User: The target is a C39 family peptidase from Chloroflexota, with this sequence: MTLLNVLHWKQRQPADCLAACSAMVLQYLQVPFQYETLVELLETKFYGAAFSKIRKLETLGLHVSVGDWGGVQTLAQHLPTGLPILANVNTKELPYWNREASHVVLVIGLEANSIVVHDPAFDEMPKYIALQEFLLAWDEQYQQYGVIGLDQIEG

The starting design is an 85-residue minibinder: MIKLLQKFFKKYPISRKRLRALIKTAEKNGIPISADDIRKLIMIAKDPDRYIKHHGEKETNELLKKEGKKALKALKIAIIEKKLQ

This is the structural model for those sequences.
């Protein structure tokens, strides 16, 4: 079982989920940022930002890994090293959502049958989600994930 | 078998509730299939070329041969018992 001590950050607009998850990671890594600069850097539109835009964080000297086919093995690889995982999910399969959207959450913990997330759309955090339900939500968005780290500060 | 899975999942689009119902139906009827295997079959049904590109044709065919009939049996029972609303 791994649980990272990440402080939650609420998105300011519905479109900001990628920026808010990025803010949570940068705060956790003690990298200074301005929230609105992240929103602009990620090319956030009124309808959201493409998940692949997290690569724009490399211009801040961060290391960014973006992939698909994320799963339990991906989480078990990164969480113990102290790195949370951004996951693109369909909210229709998240039990605490009441509508369908393409959305980004931050995975901060893994237990035997549960995934622990910060969801930037809500104030009450963290959420514990049944493993197979989270994996289904993640499957719906082709298991897209991102990991942000400090091991390449020069971008 | 992929076409048959696609036909069932087109009529009964997967959701967390339907996945849970399929797992419960399999358990009740002694069908040895896991939630992970059901999810893999759903992924194959949704986009078989993507699955094959990542996992290879041999692994995909072995999964379909081993688990596909179990999943179809559980689906048929769940439909007859009206568990997939």
């Amino acid at each position: 079982m791994t649980l990272l001590n990440v402080l939650h950050w609420k998105q300011r607009q519905p479109a900001d989920c990628l920026a808010a998850c990025s803010a949570m990671v940068l705060q956790y890594l003690q990298v200074p940022f301005q929230y609105e600069t992240l929103v602009e850097l990620l090319e956030t539109k009124f309808y959201g930002a493409a998940f692949s835009k997290i690569r724009k964080l490399e211009t801040l000297g961060l290391h960014v890994s973006v992939g698909d086919w994320g799963g339990v093995q991906t989480l078990a690889q990164h969480l113990p090293t102290g790195l949370p995982i951004l996951a693109n999910v369909n909210t229709k399969e998240l039990p605490y959502w009441n509508r369908e959207a393409s959305h980004v959450v931050l995975v901060i913990g893994l237990e035997a049958n549960s995934i622990v997330v910060h969801d930037p759309a809500f104030d009450e955090m963290p959420k514990y989600i049944a493993l197979q339900e989270f994996l289904l939500a993640w499957d719906e968005q082709y298991q897209q994930y991102g990991v942000i780290g400090l091991d390449q500060i020069e971008g | 078998m992929i076409k048959l899975l696609q036909k069932f999942f087109k009529k009964y689009p997967i959701s967390r509730k339907r996945l849970r119902a399929l797992i419960k139906t399999a358990e009740k009827n002694g069908i040895p299939i896991s939630a992970d295997d059901i999810r893999k079959l759903i992924m194959i049904a949704k986009d078989p070329d993507r699955y094959i590109k990542h996992h290879g044709e041999k692994e995909t065919n072995e999964l379909l041969k081993k688990e596909g009939k179990k999943a179809l049996k559980a689906l048929k029972i769940a439909i007859i018992e009206k568990k997939l609303q």

Where do they meet?

Advisor: The site centres on a helical stretch of the target, where acidic E133, D139 and E140 accompany Q132 and hydrophobic L135 and L136. Target E93 and P95 form one flank, and the loop residues D68, W69, Y142 and Q143 form another. Binder helix 2 meets E93 and E133, helix 3 follows the central stretch, and helix 4 gathers around W69. Every structure and binding effect here is a computed prediction, so experiments could tell a different story.

User: What does the first step, R20->N + H54->L in the binder, do?

Advisor: It brings a large predicted loss. Originally, binder R20 forms a salt bridge with target E133, and binder H54 rests against target W69. Asparagine cannot supply that charge and leucine has no ring, but the variant has no reliable placement, so the cause is uncertain. The starting design remains the running best.

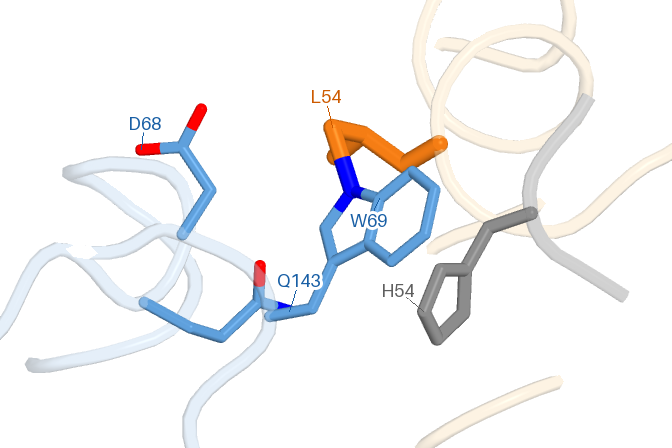
Binder H54->L, with the old side chain in gray, the new one in orange, and target D68, W69 and Q143 in blue. Throughout, dashed lines are the polar contacts of just the one model drawn; the text follows the consensus of the predictions, so the two can differ.

User: What about D36->E + Y51->N?

Advisor: This pair is predicted to be strongly deleterious. Binder D36 hydrogen-bonds to target Q132, while binder Y51 lies against target W69. Lengthening the acid or removing the aromatic ring could disturb these contacts, though no dependable complex emerges to show it.

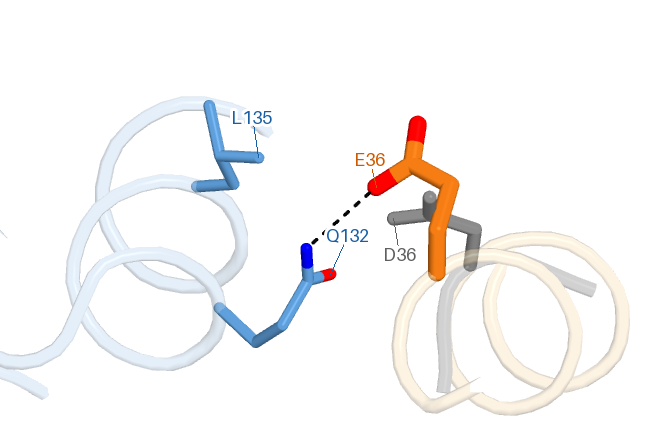
Binder D36->E beside target Q132 and L135.

User: And D36->L + R50->L?

Advisor: The variant is expected to be a much weaker binder. Binder R50 pairs with target D68, touches W69 and Y142, and hydrogen-bonds to Q143 and the Y142 backbone. Leucine side chains can reproduce neither those polar links nor the bond from binder D36 to target Q132. That is a plausible cost, although the binding geometry is unresolved.

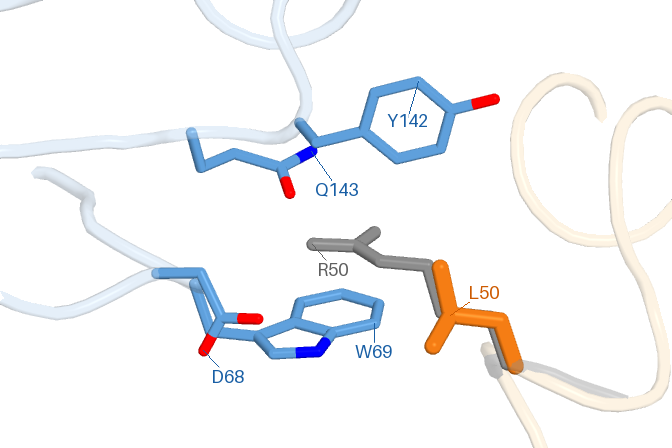
Binder R50->L, overlaid on the earlier design's pose, with target D68, W69, Y142 and Q143.

User: How does K46->R + R50->Y fare?

Advisor: It is predicted to weaken binding greatly. Arginine could in principle keep binder K46's salt bridge to target E140, whereas tyrosine cannot keep binder R50's bridge to target D68. With both mutations together and no trustworthy arrangement, neither can be singled out.

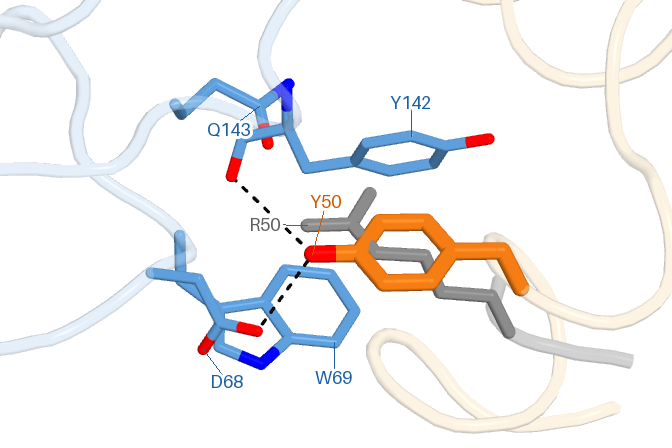
Binder R50->Y among target D68, W69, Y142 and Q143.

User: What happens with I42->R alone?

Advisor: It is predicted to be beneficial, and R42 joins the running best. Binder I42, in helix 3, has no consistent target contact, but the longer, positive arginine forms a salt bridge with target E140, which probably explains the gain.

Other contacts shift too. Binder R16 adds links to target E93, and binder M43 reaches target Y142. Meanwhile binder K46 gives up its own bridge to E140, and binder R50 loses its hydrogen bonds to target Y142 and Q143.

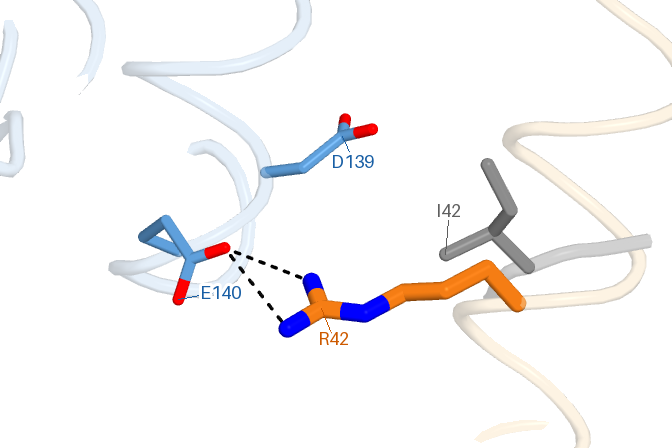
Binder I42->R near target D139 and E140.

User: On that design, what does S15->E + H55->D do?

Advisor: The predicted loss is large. Binder S15, in a loop, only grazes target E93 and L136, and binder H55 leans on target W69. The new acids may be repelled by this acidic surface, and aspartate removes a ring beside W69. Both are inferences, as the variant cannot be placed with confidence.

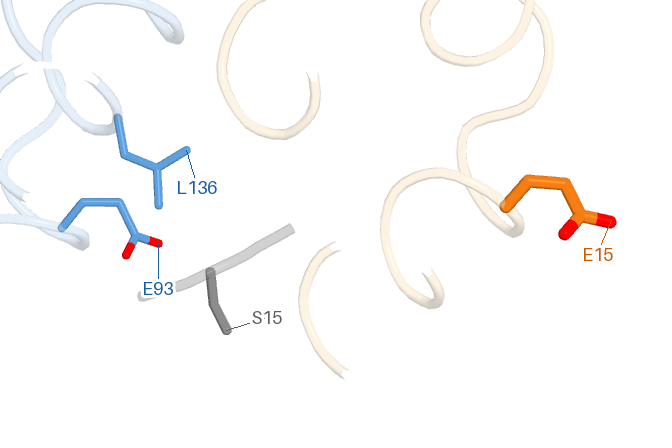
Binder S15->E, superimposed on the earlier design's pose, near target E93 and L136.

User: What about S15->N + R20->Y?

Advisor: This step gives a predicted gain, and both mutations carry forward. Binder N15 stays as marginal as the serine was. In helix 2, Y20 replaces the salt bridge to target E133 with a hydrogen bond and close packing, while binder I14 loses its contact with target L136. The ring may cover this patch better than arginine, but its contribution is not separated from that of N15.

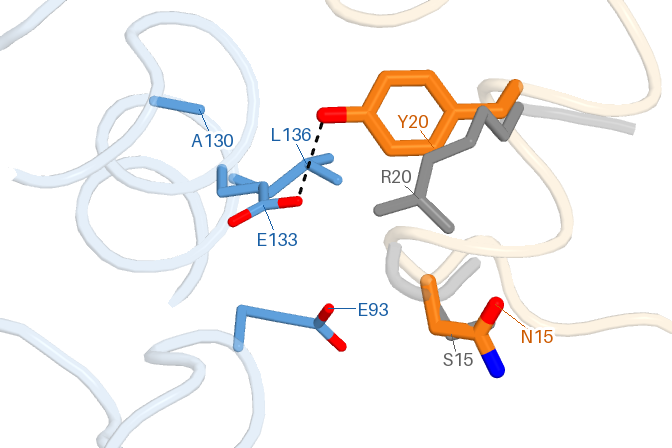
Binder S15->N + R20->Y with target E93, A130, E133 and L136.

User: Does H55->F change anything?

Advisor: It is predicted to be neutral, so the running best keeps H55. Histidine and phenylalanine both sit against target W69, suggesting that either ring serves and histidine's polar atoms are dispensable here.

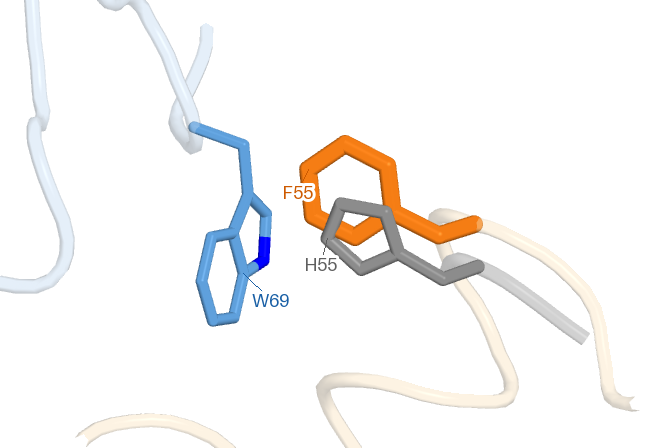
Binder H55->F next to target W69.

User: And L19->F + Y20->W?

Advisor: Together they are predicted to strengthen binding, giving a new running best. Binder F19 keeps leucine's contact with target L136 and also reaches Q132. Binder W20 preserves the packing and hydrogen bond with target E133 and likewise extends to Q132.

Around them, binder R16 gains a salt bridge to target E133, binder R39 a hydrogen bond to target Q132, and binder R42 one to the target's L136 backbone. The larger rings may seat both helices more snugly, though the credit belongs to the pair.

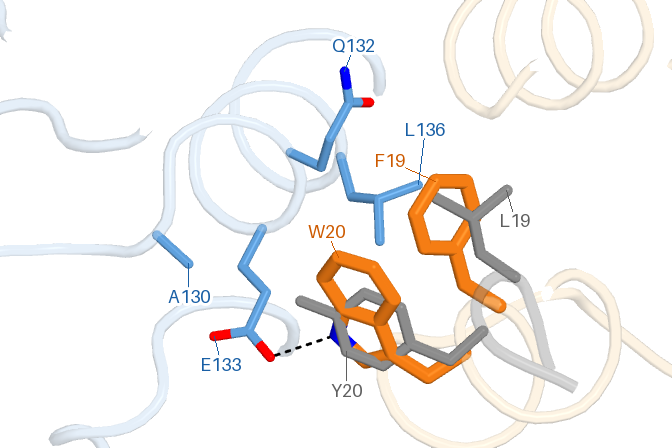
Binder L19->F + Y20->W with target A130, Q132, E133 and L136.

User: What comes of R16->H + R39->N?

Advisor: A much weaker binder is expected. Binder R16 spans target E93, P95 and E133. Binder R39 bonds to target Q132, lies along L135 and L136, and pairs with D139. Shorter, largely uncharged replacements probably cannot sustain these networks, although their own contacts remain undetermined.

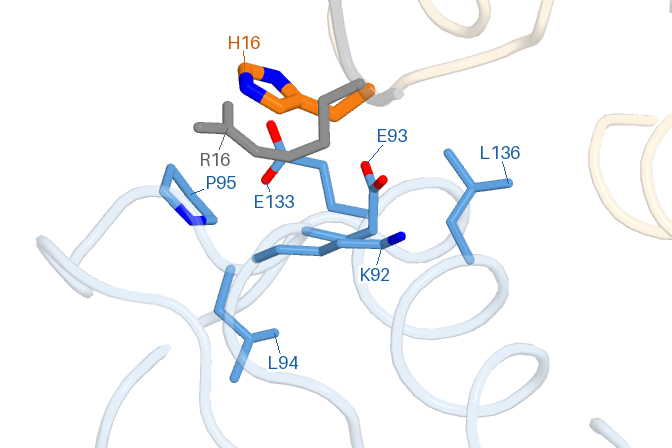
Binder R16->H amid target residues including E93, P95 and E133.

User: How about N15->R by itself?

Advisor: That mutation is predicted to be highly deleterious. Binder N15 just brushes target E93 and L136, whereas R15 settles against E93. However, binder R16 loses its bridge to target E133, and binder R42 its bond to the target's L136 backbone. A bulky residue in this loop seems to unsettle other contacts, even when its charge complements the target.

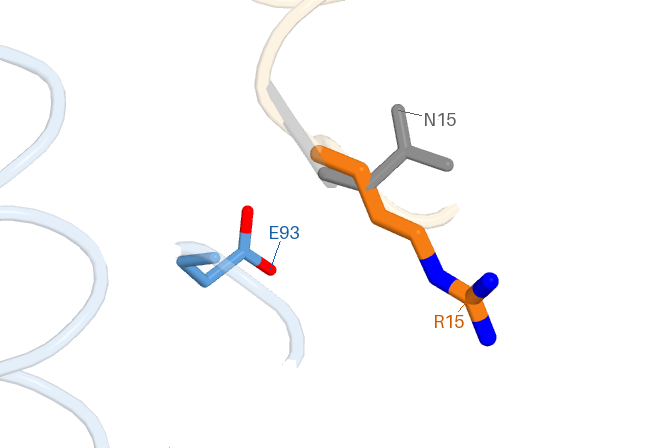
Binder N15->R beside target E93.

User: What does W20->R + H55->Y give?

Advisor: It gives a predicted loss. Binder Y55 still contacts target W69. Binder R20 regains the salt bridge to target E133 but lacks tryptophan's packing against Q132 and E133. Binder R39 also loses its bond to target Q132, and binder R42 its hold on target L136. The contacts point toward position 20, without excluding an effect of Y55.

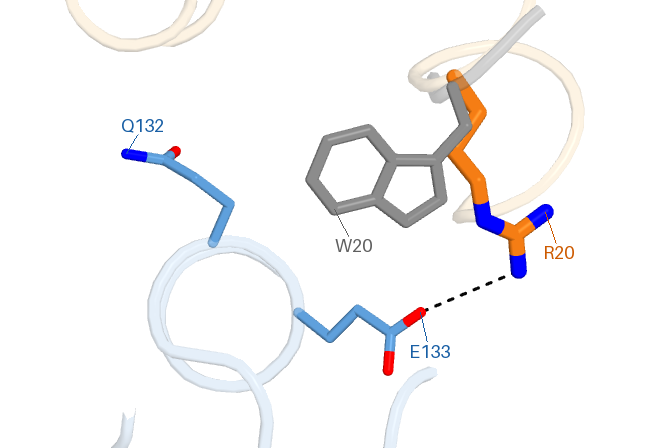
Binder W20->R facing target Q132 and E133.

User: And R42->L + H54->R?

Advisor: Binding is predicted to weaken sharply. Leucine cannot make binder R42's salt bridge to target E140 or its hydrogen bond to the L136 backbone, and the other mutation removes a ring from beside target W69. Either could matter, and there is no credible bound structure to distinguish them.

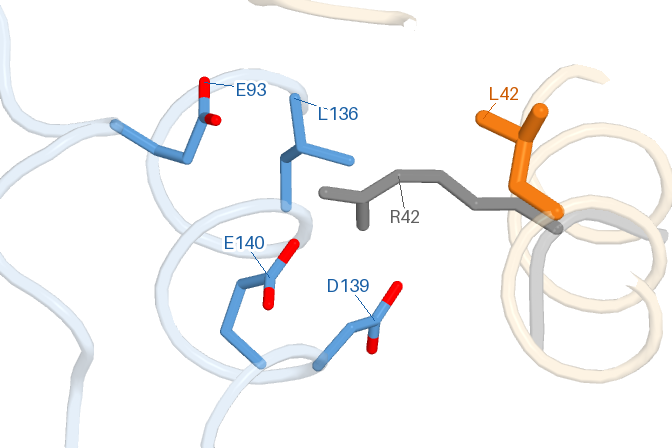
Binder R42->L with target E93, L136, D139 and E140.

User: What is the effect of A35->F?

Advisor: A large loss is predicted. Binder A35, in helix 3, touches target Q132, and phenylalanine extends to L135 and L136 as well. Yet helix 2 pays for it: binder R16 leaves target P95, binder F19 leaves target Q132, and binder W20 loses its hydrogen bond to target E133. The added bulk probably crowds neighbours that already fit.

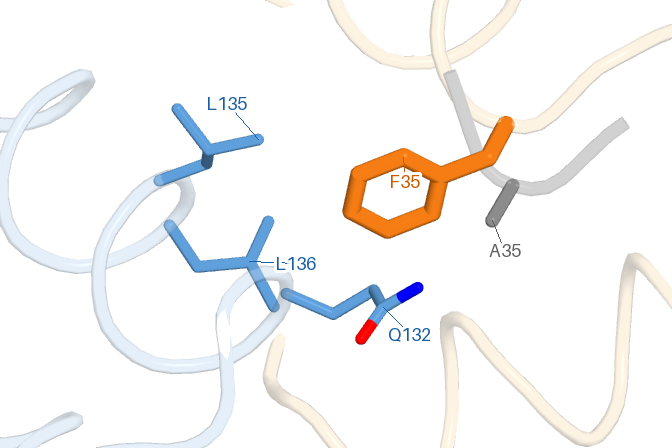
Binder A35->F beside target Q132, L135 and L136.

User: How does N15->T + D47->R turn out?

Advisor: It is expected to make a far weaker binder. Binder T15 only skims target E93. Binder R47, in the loop after helix 3, keeps aspartate's packing against target Y142 but not its hydrogen bond. Binder K46 loses packing with target E140 and approaches the like-charged K92, while binder R39 and R42 each lose a hydrogen bond. Reversing the loop's charge may be responsible, but T15 could contribute.

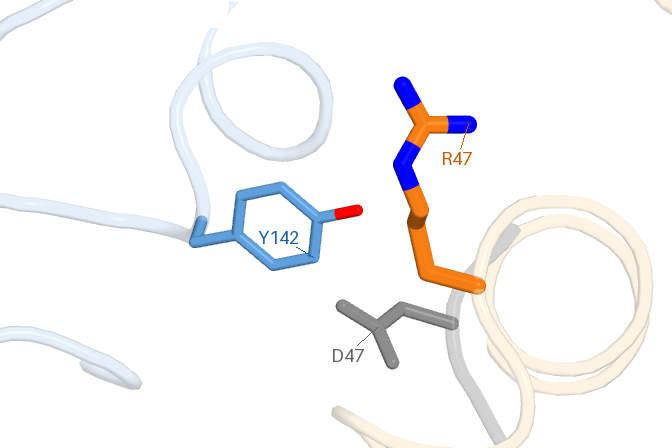
Binder D47->R next to target Y142.

User: What about I14->M + R39->K?

Advisor: The pair is predicted to be severely deleterious. Binder I14 has only a glancing contact with target E93, while binder R39 links target Q132 and D139. Lysine keeps the charge but lacks arginine's broad hydrogen-bonding head, which may matter here. The variant's placement is too uncertain to confirm that or to clear methionine.

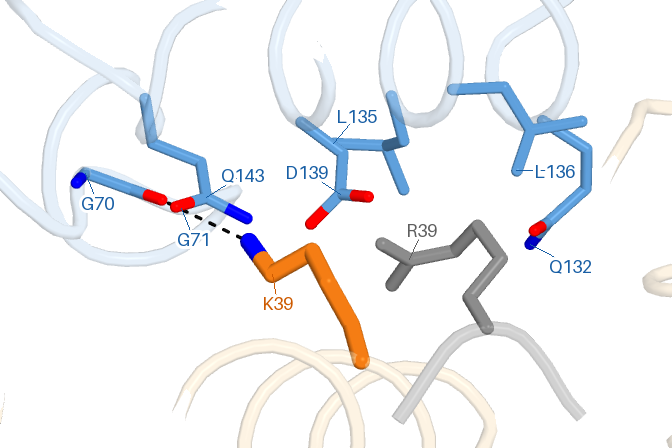
Binder R39->K with target residues including Q132, L135, L136 and D139.

User: And F19->Y + W20->R?

Advisor: This step carries a large predicted loss. Binder Y19 retains its packing and adds a hydrogen bond to target Q132, and binder R20 pairs with target E133. Binder I14 and R16 gain contacts too, but A35, D36 and R39 all lose theirs with target Q132. The new hydroxyl, the missing tryptophan or both may reorganize that patch.

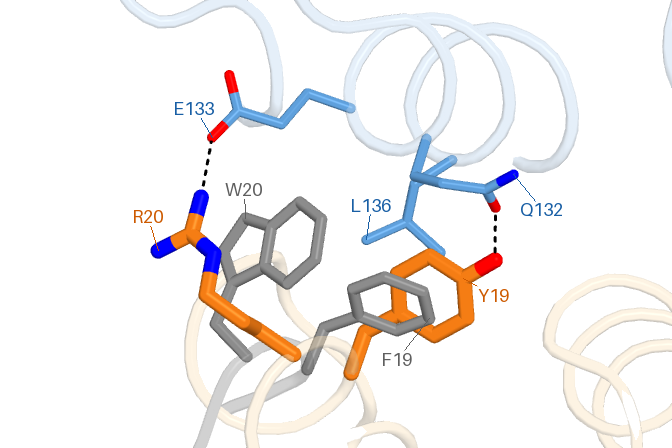
Binder F19->Y + W20->R near target Q132, E133 and L136.

User: What does F19->I do alone?

Advisor: It is predicted to weaken binding. Isoleucine still meets target L136 but does not reach Q132. Binder R16 loses its bridge to target E133 and a bond to the E93 backbone, and binder R39 loses its bond to target Q132. Hydrophobicity alone appears insufficient to replace phenylalanine's shape and reach.

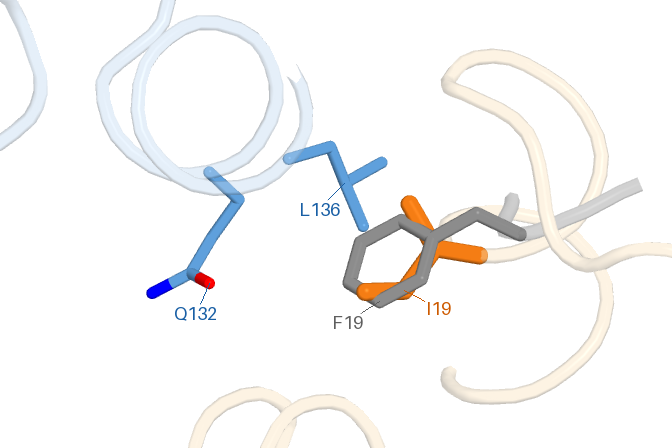
Binder F19->I beside target Q132 and L136.

User: Which design is best overall?

Advisor: It carries S15->N + L19->F + R20->W + I42->R and is expected to be a much stronger binder than the start, with a confidently modelled interface. Its sequence is: MIKLLQKFFKKYPINRKRFWALIKTAEKNGIPISADDIRKLRMIAKDPDRYIKHHGEKETNELLKKEGKKALKALKIAIIEKKLQ

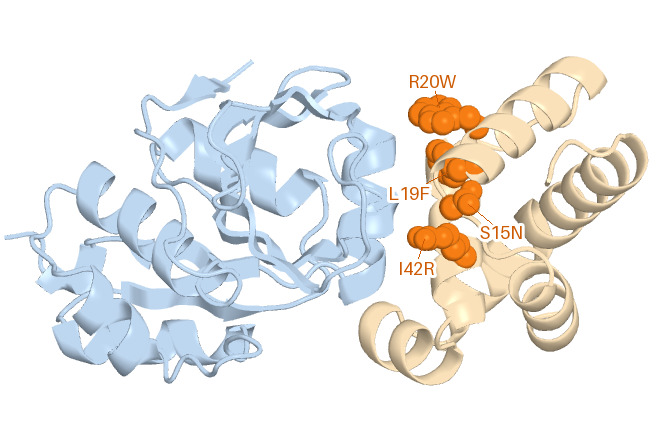
The whole final complex, with the target pale blue, the binder pale orange, and side chains that differ from the start as orange spheres.

User: What does this target want from a binder?

Advisor: The predictions favor arginines that combine charge pairing, hydrogen bonding and packing: binder R16 at target E93 and E133, binder R39 at target Q132 and D139, and binder R42 at target L136 and E140. They also favor aromatic F19 and W20 over the target's Q132, E133 and L136, with a small residue at binder position 35 and D36 bonding nearby.

On the far flank, the favored design keeps binder M43, Y51, H54 and a ring at 55 against target W69. Binder K46 and R50 pair with target E140 and D68, respectively, and binder D47 hydrogen-bonds to target Y142. Many of these preferences rest on paired mutations or contacts alone, so the clearest evidence concerns binder positions 15, 19, 35, 42 and 55.

The predictions argue against arginine at 15, bulk at 35 and isoleucine at 19, and more tentatively against adding acids or shortening the interface arginines. Above all, they favor mutations that add a contact while supporting the surrounding network, especially around target Q132, E133 and L136.